# Substitutions in a nanobody against a Herbaspirillum WGR domain-containing protein

Target, a WGR domain-containing protein from Herbaspirillum: MKKIEFNGYLIVYLTDNLFGRWRGSFAVLKNRAEVSRGSLPLQARSAEDAESELLAAAKRCMAHPLAA

Starting nanobody, numbered sequentially along the chain: EVQLVESGGGLVQPGRSLTLSCAASGFIDDIDLVGWYRQAPGKQRELVAAIQDGEPFYADSVKGRFTISRDNAKNSIYLQMNSLRPEDTALYYCALRKFQVLRGSVEVKTYWGQGTQVTVSS

Structure prediction before any mutation:
């Protein structure tokens, strides 16, 4: 599990390799509260690329917080 | 906390079937992964089957023979094991992973049952 601070947000994320299929989970926090979270399949074929792909998805959720 | 209780193991002949059950109790919100693991004598615990976002995943060694399922109304996870082989002999564990926002951060914790023994022998 990894953490990064970006533009006043805290992004916490982890990746899973389920039998060769990469997946990721993340949460985006602001002021110590969750503003978004997600879980998704990843197209990456390595752990490093999977983390990069997941972080990009999490950053998109910073621009578009959870819809009701 | 979460408590997990496995059942349904036993001694069976090769080619037979067993259904494993895992009953979950306690605070079972924010589960992002459920799975069945197994540990044979002298080996490391290995993932056998998992569900994430409603999608099942299987180890190649069990694909086509085992089926994982989840009943959210009963807080239960199942593993249907068909065409059992001697190499399936192991202690089988149910696991749930919580991914929750707590105390201004994220806490990730995996909960394990005590296991149920499956023995496949002539």
């Amino acid at each position: 599990m990894k953490k990064i601070e970006f533009n006043g947000y805290l992004i916490v994320y982890l990746t899973d390799n389920l039998f060769g299929r990469w997946r990721g989970s993340f949460a985006v926090l602001k002021n110590r509260a969750e503003v978004s979270r997600g879980s998704l399949p990843l197209q990456a074929r390595s752990a490093e690329d999977a983390e990069s792909e997941l972080l990009a998805a999490a950053k998109r959720c910073m621009a578009h917080p959870l819809a009701a | 906390e979460v408590q997990l209780v496995e059942s349904g193991g036993g001694l069976v002949q090769p080619g037979r079937s067993l259904t494993l059950s895992c009953a979950a109790s306690g605070f079972i919100d924010d589960i992002d992964l459920v799975g069945w693991y197994r540990q044979a004598p002298g080996k490391q615990r290995e993932l056998v089957a998992a569900i994430q976002d409603g999608e099942p995943f299987y180890a190649d060694s069990v694909k086509g023979r085992f089926t994982i399922s989840r009943d959210n109304a009963k807080n239960s996870i199942y593993l249907q094991m068909n065409s059992l082989r001697p190499e399936d002999t192991a202690l089988y564990y149910c696991a749930l992973r919580k991914f929750q926002v707590l105390r201004g951060s994220v806490e990730v914790k995996t909960y394990w049952g005590q296991g149920t023994q499956v023995t496949v022998s002539s």

All structures and outcomes described here were computed, and none was measured in an experiment.

## D30S

D30S yielded a binder predicted to grip the target about as firmly as the starting nanobody, which served as the reference until a design improved on it. In CDR1, D30 had formed a salt bridge with target R37, whereas serine only grazed that residue. The charge pair therefore seemed to add little, and the substitution was not kept.

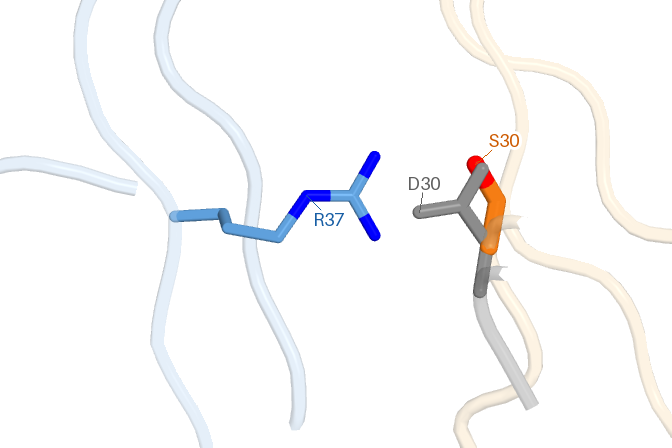
D30S beside target R37, with the old side chain in gray, the new one in orange and the target in blue. Here and below, any dashes link polar atoms that lie close in one sampled model; the text counts only contacts that most of the models share.

## V106W

For the V106W variant, predicted binding deteriorated. The CDR3 valine had rested against target M1 and V12, while tryptophan reached V12, A27, L29 and R37. Although binder L33 gained contact with target L18, binder V101 left target L29, and binder R103 lost its backbone hydrogen bond to target R32. The bulky ring may have made room for itself at the expense of the surrounding loop, and valine stayed.

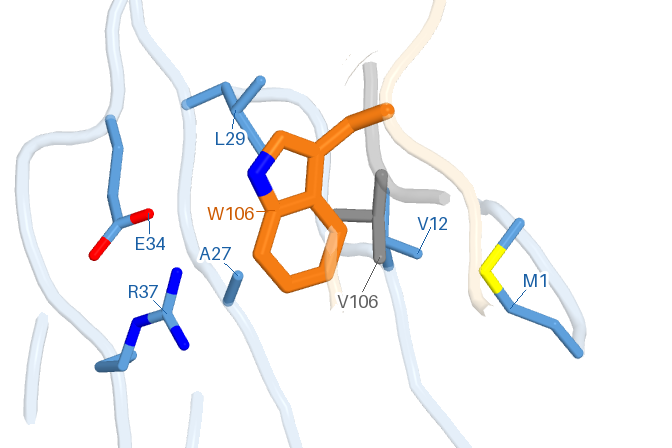
V106W among target M1, V12, A27, L29, E34 and R37.

## Y58F

With Y58F, the computed affinity was neither raised nor lowered relative to the reference. Tyrosine and phenylalanine at this CDR2 position both merely brushed target F19, so the hydroxyl group had no evident role at the interface. The reference was unchanged.

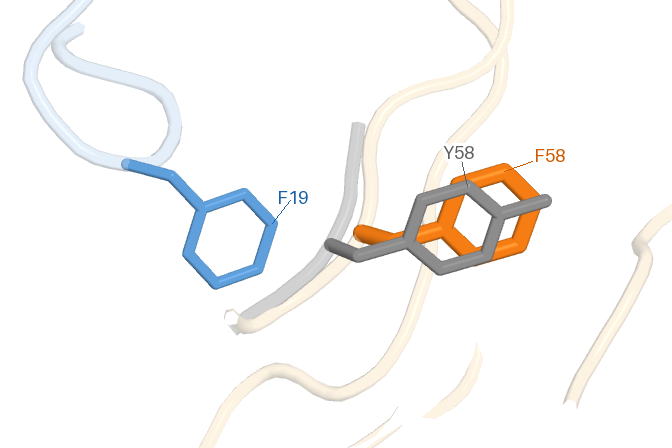
Y58F next to target F19.

## K98L/F99L

Per the model, binding after K98L/F99L moved upward, and this design became the reference. Neither lysine nor leucine at CDR3 position 98 made a lasting contact with the target. F99 had lain against target L14, S25, F26 and A27; leucine gave up that packing but preserved the backbone hydrogen bond to target R37.

Elsewhere, binder D30 gained packing against target R37, binder Q52 formed a hydrogen bond to target S25, and binder V106 exchanged target M1 for L29. A smaller side chain may have let the neighboring loops settle differently, but neither substitution was tried alone, so the gain belonged to the pair.

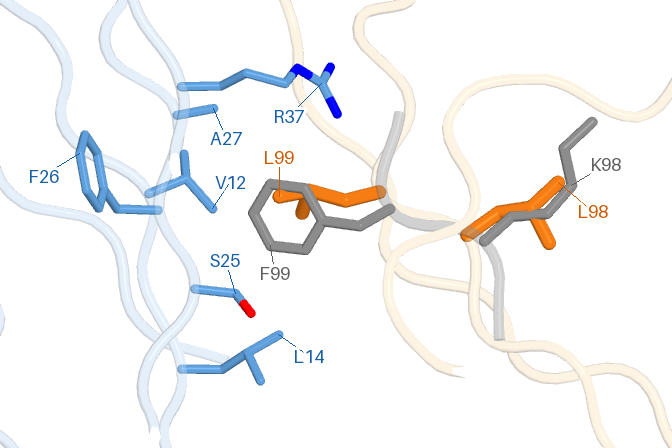
K98L/F99L with target V12, L14, S25, F26, A27 and R37.

## F57M

F57M produced a binder expected to hold the target more firmly than the reference did. In CDR2, phenylalanine had contacted target L18, F19, R21 and R23, and methionine retained all but R21. A close approach between like charges, binder D32 and target D16, also disappeared. Flexible methionine may have suited this partly hydrophobic patch better than a rigid ring, with reduced repulsion perhaps contributing. The substitution was carried forward.

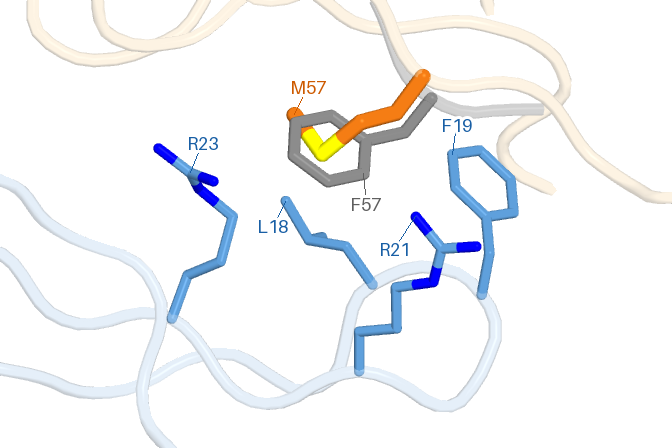
F57M against target L18, F19, R21 and R23.

## V101L

For V101L, modelled binding persisted essentially unchanged. The CDR3 valine had touched target L29 and E34, while leucine kept only E34, and binder V108 lost its packing against target L14. The longer side chain brought no evident benefit and was not adopted.

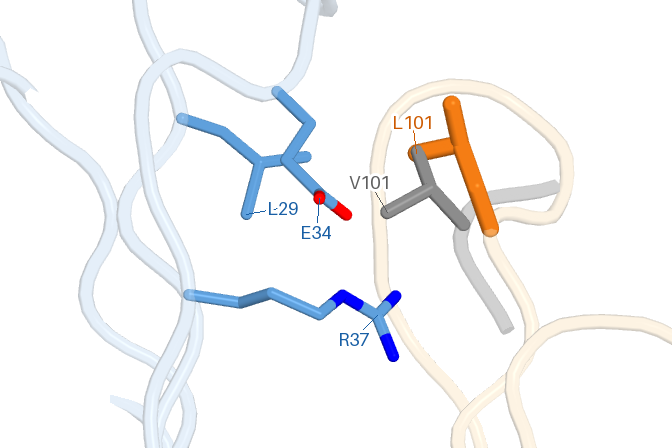
V101L near target L29, E34 and R37.

## S105D

S105D left the predicted affinity level with that of the reference. The hydrogen bond from this CDR3 serine to target K3 became a salt bridge. Pairing charges also means stripping water from them, a cost that may have offset the attraction here. Serine was retained.

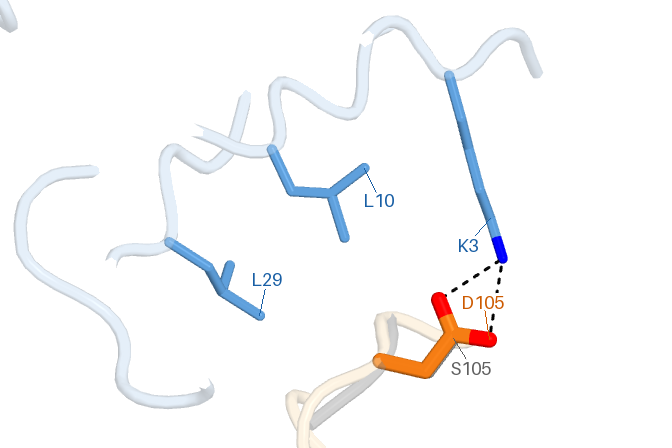
S105D with target K3, L10 and L29.

## S105Y

According to the model, binding after S105Y moved neither up nor down. Tyrosine gave up the hydrogen bond to target K3 and found no stable partner in its place, which suggested that the bond was dispensable. The reference remained as it was.

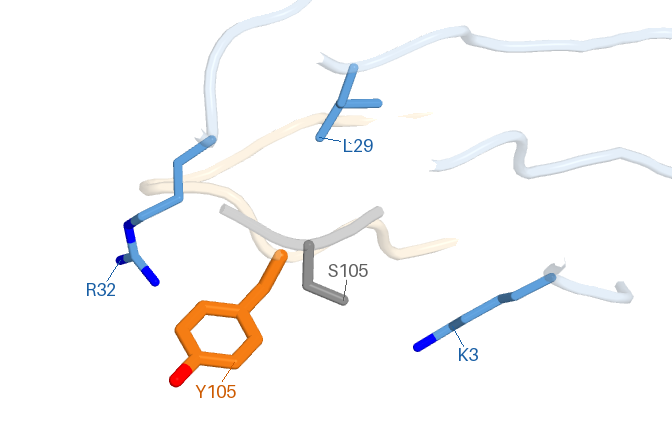
S105Y with target K3, L29 and R32.

## D30S/D53S

D30S/D53S gave a binder predicted to grip about as firmly as the reference. At position 30, a hydrogen bond to target R37 replaced the packing and salt bridge. In CDR2, D53 had only skimmed target R23 and S39, and serine formed a hydrogen bond to S39. Small neutral polar groups apparently could stand in for both acids, but the pair was not kept.

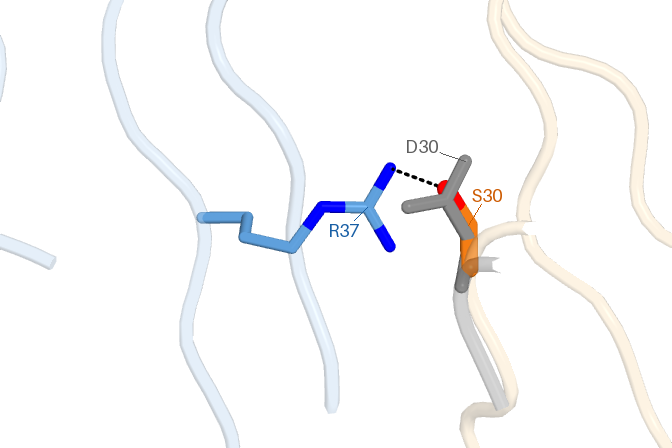
D30S, from the D30S/D53S design, beside target R37.

## S105W

For the S105W variant, computed binding held steady. Like tyrosine, tryptophan lost the hydrogen bond to target K3 and made no persistent contact. Hydrogen bonds involving the backbone appeared between binder Q52 and target R23 and between binder G104 and target R32, without a net gain. Position 105 seemed indifferent to side-chain size, and serine stayed.

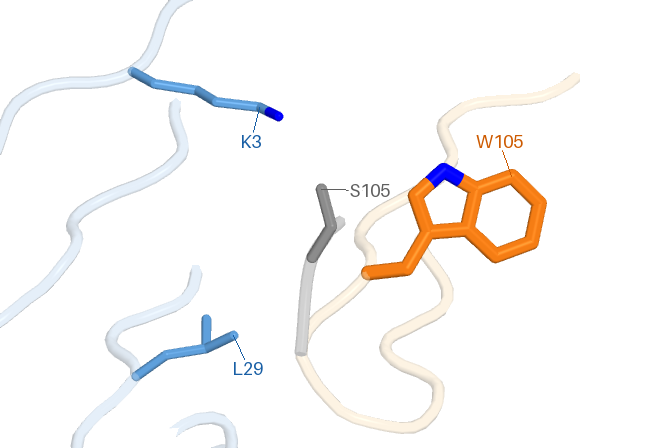
S105W near target K3 and L29.

## R103S

With R103S, the expected affinity was neither higher nor lower than that of the reference. Both residues at this CDR3 position made a backbone hydrogen bond to target R32. Such a bond need not depend on the side chain, which probably explained the tolerance. The substitution was not carried forward.

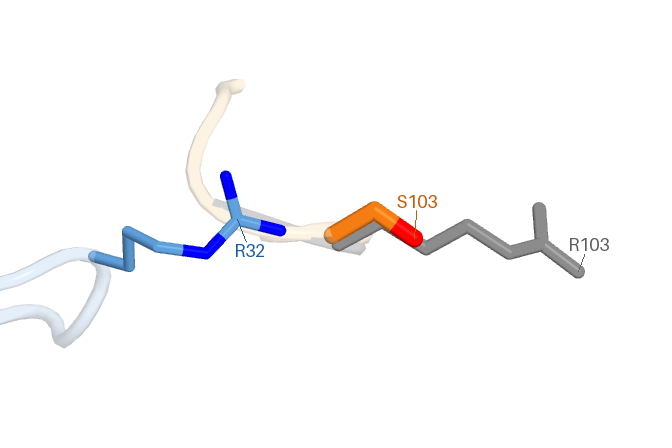
R103S beside target R32.

## D53Y

Per the model, binding after D53Y moved downward. Aspartate had made only glancing contact with target R23 and S39. Tyrosine packed against S39, but binder Q52 lost its own packing there, and binder D32 again came close to the like-charged target D16. Since serine had been tolerated at position 53 alongside D30S, bulk was a likelier cause than loss of charge. The design was set aside.

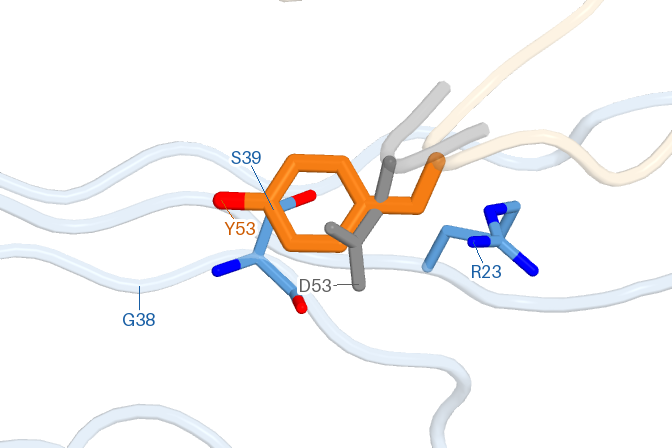
D53Y with target R23, G38 and S39.

## R97F

R97F yielded a binder predicted to grip the target far less firmly than the reference. The CDR3 arginine had formed a salt bridge with target D16, whereas phenylalanine, which cannot pair with a carboxylate, had no lasting contact.

The changes reached CDR2, where E55 and M57 lost their contacts with target R23, and Q52 traded its hydrogen bond to target S25 for one to S39. New packing by binder D32 and L33 did not compensate. The arginine appeared to help position the whole binder, and it was retained.

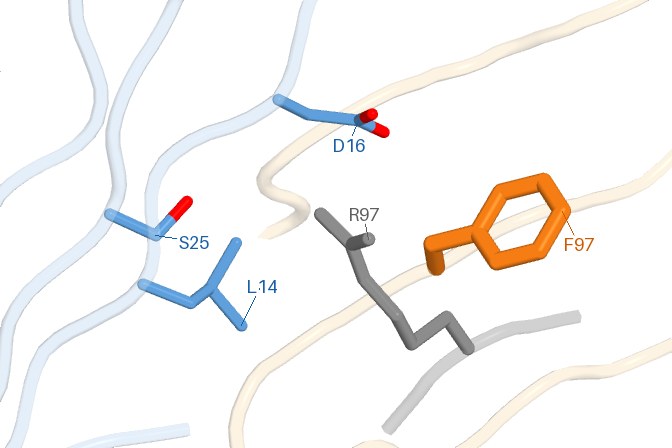
R97F facing target L14, D16 and S25.

## V101L/V108L

For V101L/V108L, predicted binding remained much the same. Each CDR3 leucine kept only part of its valine's packing: position 101 held target L29 but lost E34, and position 108 held target M1 but lost L14. Meanwhile, binder L99 reached target L14, and target K3 gained a backbone hydrogen bond with binder V106 and a salt bridge with binder E107. Gains and losses apparently balanced, and the reference stood.

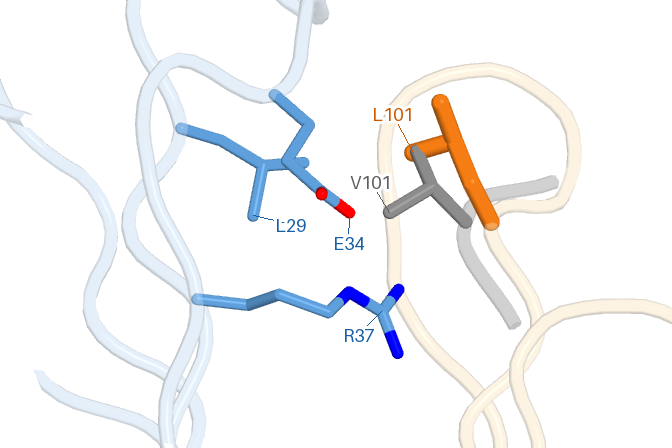
V101L, from the V101L/V108L design, near target L29, E34 and R37.

## V101P

V101P neither raised nor lowered the modelled affinity. Proline surrendered valine's packing against target L29 and E34 and lay only lightly against E34 and R37. Binder R97, L99 and V106 gained contacts with target L14, M1 and A27, respectively, so the rest of CDR3 may have made up the difference. Valine was kept.

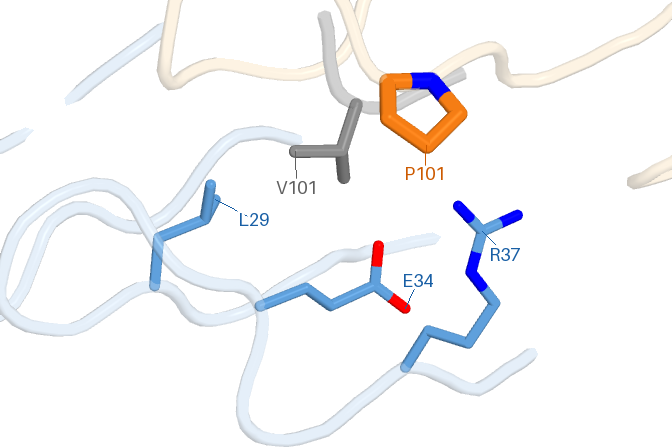
V101P with target L29, E34 and R37.

## D32N/V106I

In the model, binding after D32N/V106I fell below that of the reference. In CDR1, asparagine lost the hydrogen bond that D32 had made to target S25 and scarcely reached R37. Isoleucine at 106 kept target V12 and L29 and added A27.

Binder I31 replaced D30 against target R37, and binder V108 left target L14, while binder L33 and D53 gained contacts. The decline could not be assigned to either substitution alone, and neither was adopted.

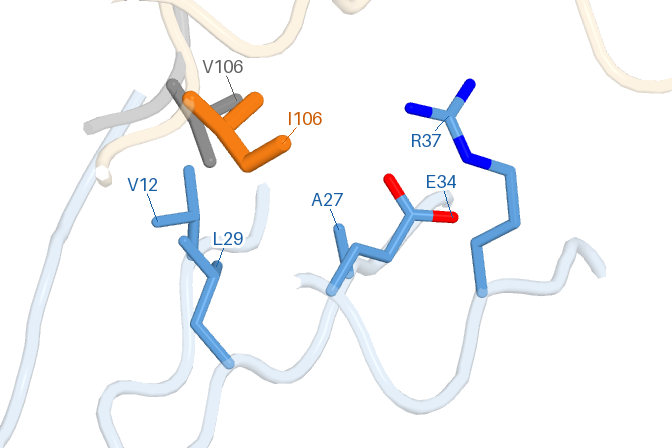
V106I, from the D32N/V106I design, among target V12, A27, L29, E34 and R37.

## R97H

R97H gave a binder expected to hold the target less firmly than the reference. Histidine, shorter than arginine and mostly uncharged at neutral pH, lost the salt bridge to target D16 and found no regular partner. In CDR1, I31 and L33 gained contacts, while D30 released target R37 and D32 released target S25. The penalty was smaller than with phenylalanine, but both designs pointed to a need for arginine's reach and charge. R97 stayed.

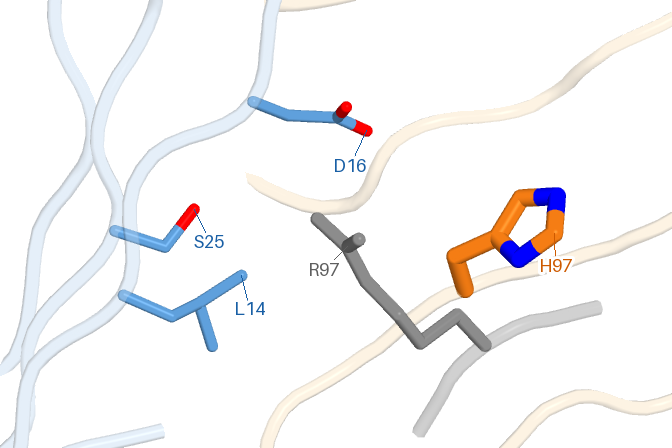
R97H facing target L14, D16 and S25.

## Y58N/L99D

For the Y58N/L99D variant, predicted binding deteriorated sharply. The binder could not be placed reliably on the target, so its new contacts were unknown. In the reference, Y58 had only brushed target F19, and L99 had made a backbone hydrogen bond to target R37. Aspartate may have been costly near hydrophobic target residues such as L14, or losing the tyrosine may have unsettled CDR2. These possibilities could not be separated, and the pair was discarded.

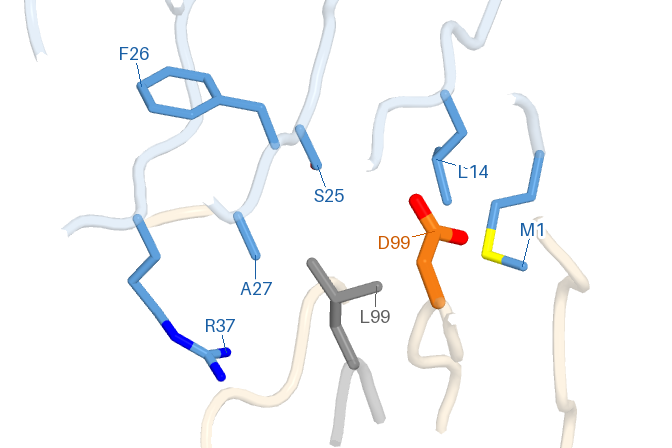
L99D, with the Y58N/L99D variant laid onto the reference pose, near target M1, L14, S25, F26, A27 and R37.

## D32A

With D32A, the predicted affinity was raised, and this design became the reference. Alanine gave up the hydrogen bond to target S25 and made no stable contact of its own. Around it, binder D29 took over from D30 in the salt bridge to target R37, and binder I31 packed against target R37 and G38, although binder V101 lost target L29.

The benefit thus seemed indirect, with a small side chain perhaps letting CDR1 sit more favorably. Removing the charge was not necessarily sufficient, since the design with asparagine here had fared worse, albeit alongside V106I.

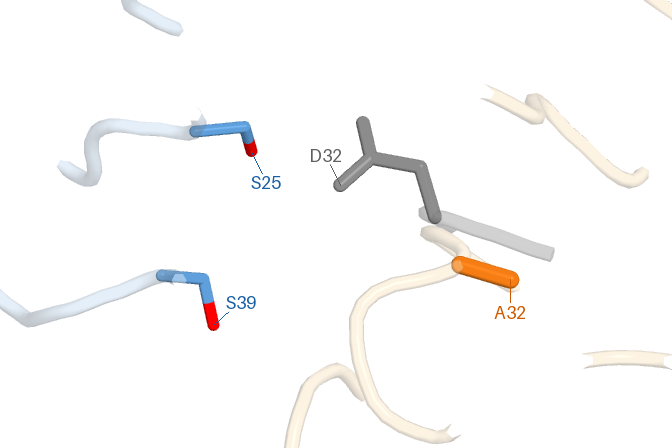
D32A near target S25 and S39.

## D32A/F57M/K98L/F99L

The best design overall combined D32A/F57M/K98L/F99L. It was predicted to bind far better than the starting nanobody, and its interface was modelled with confidence.

Final sequence: EVQLVESGGGLVQPGRSLTLSCAASGFIDDIALVGWYRQAPGKQRELVAAIQDGEPMYADSVKGRFTISRDNAKNSIYLQMNSLRPEDTALYYCALRLLQVLRGSVEVKTYWGQGTQVTVSS

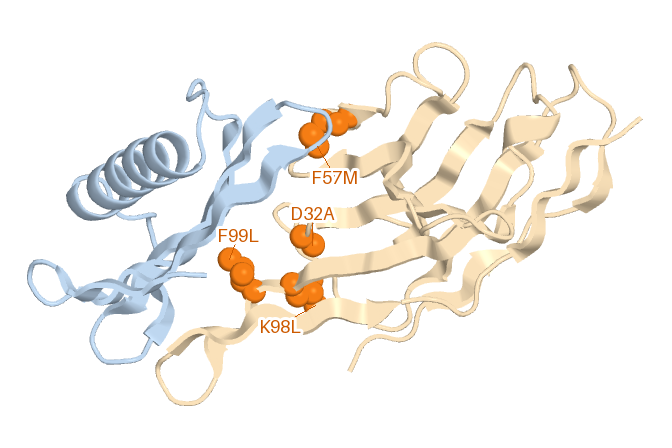
The whole final complex, with the target in pale blue, the binder in pale orange and the side chains that differ from the start as orange spheres.

## What the predictions favored for this target

The clearest preference was for arginine at binder position 97, paired with target D16. Around it, the predictions favored medium-sized hydrophobic side chains. In the final complex, binder L99, introduced together with L98, covered target L14, S25 and F26, and binder V106 met target V12 and L29. Binder M57 lay against target L18, F19 and R23, with binder L33, L47 and A59 also contacting the L18 and F19 patch.

Alanine was preferred at binder position 32, with nearby D29 and I31 engaging target R37. Binder Q52 and E55 supplied polar contacts to target R23, though neither was varied. Binder positions 30, 101, 103 and 105 tolerated the substitutions tried but offered no predicted gain, even from a new salt bridge.

The predictions argued against replacing binder R97 and against large aromatic side chains at binder positions 53 and 106. They also disfavored D32N/V106I and, strongly, Y58N/L99D, although in each case the evidence applied only to the pair.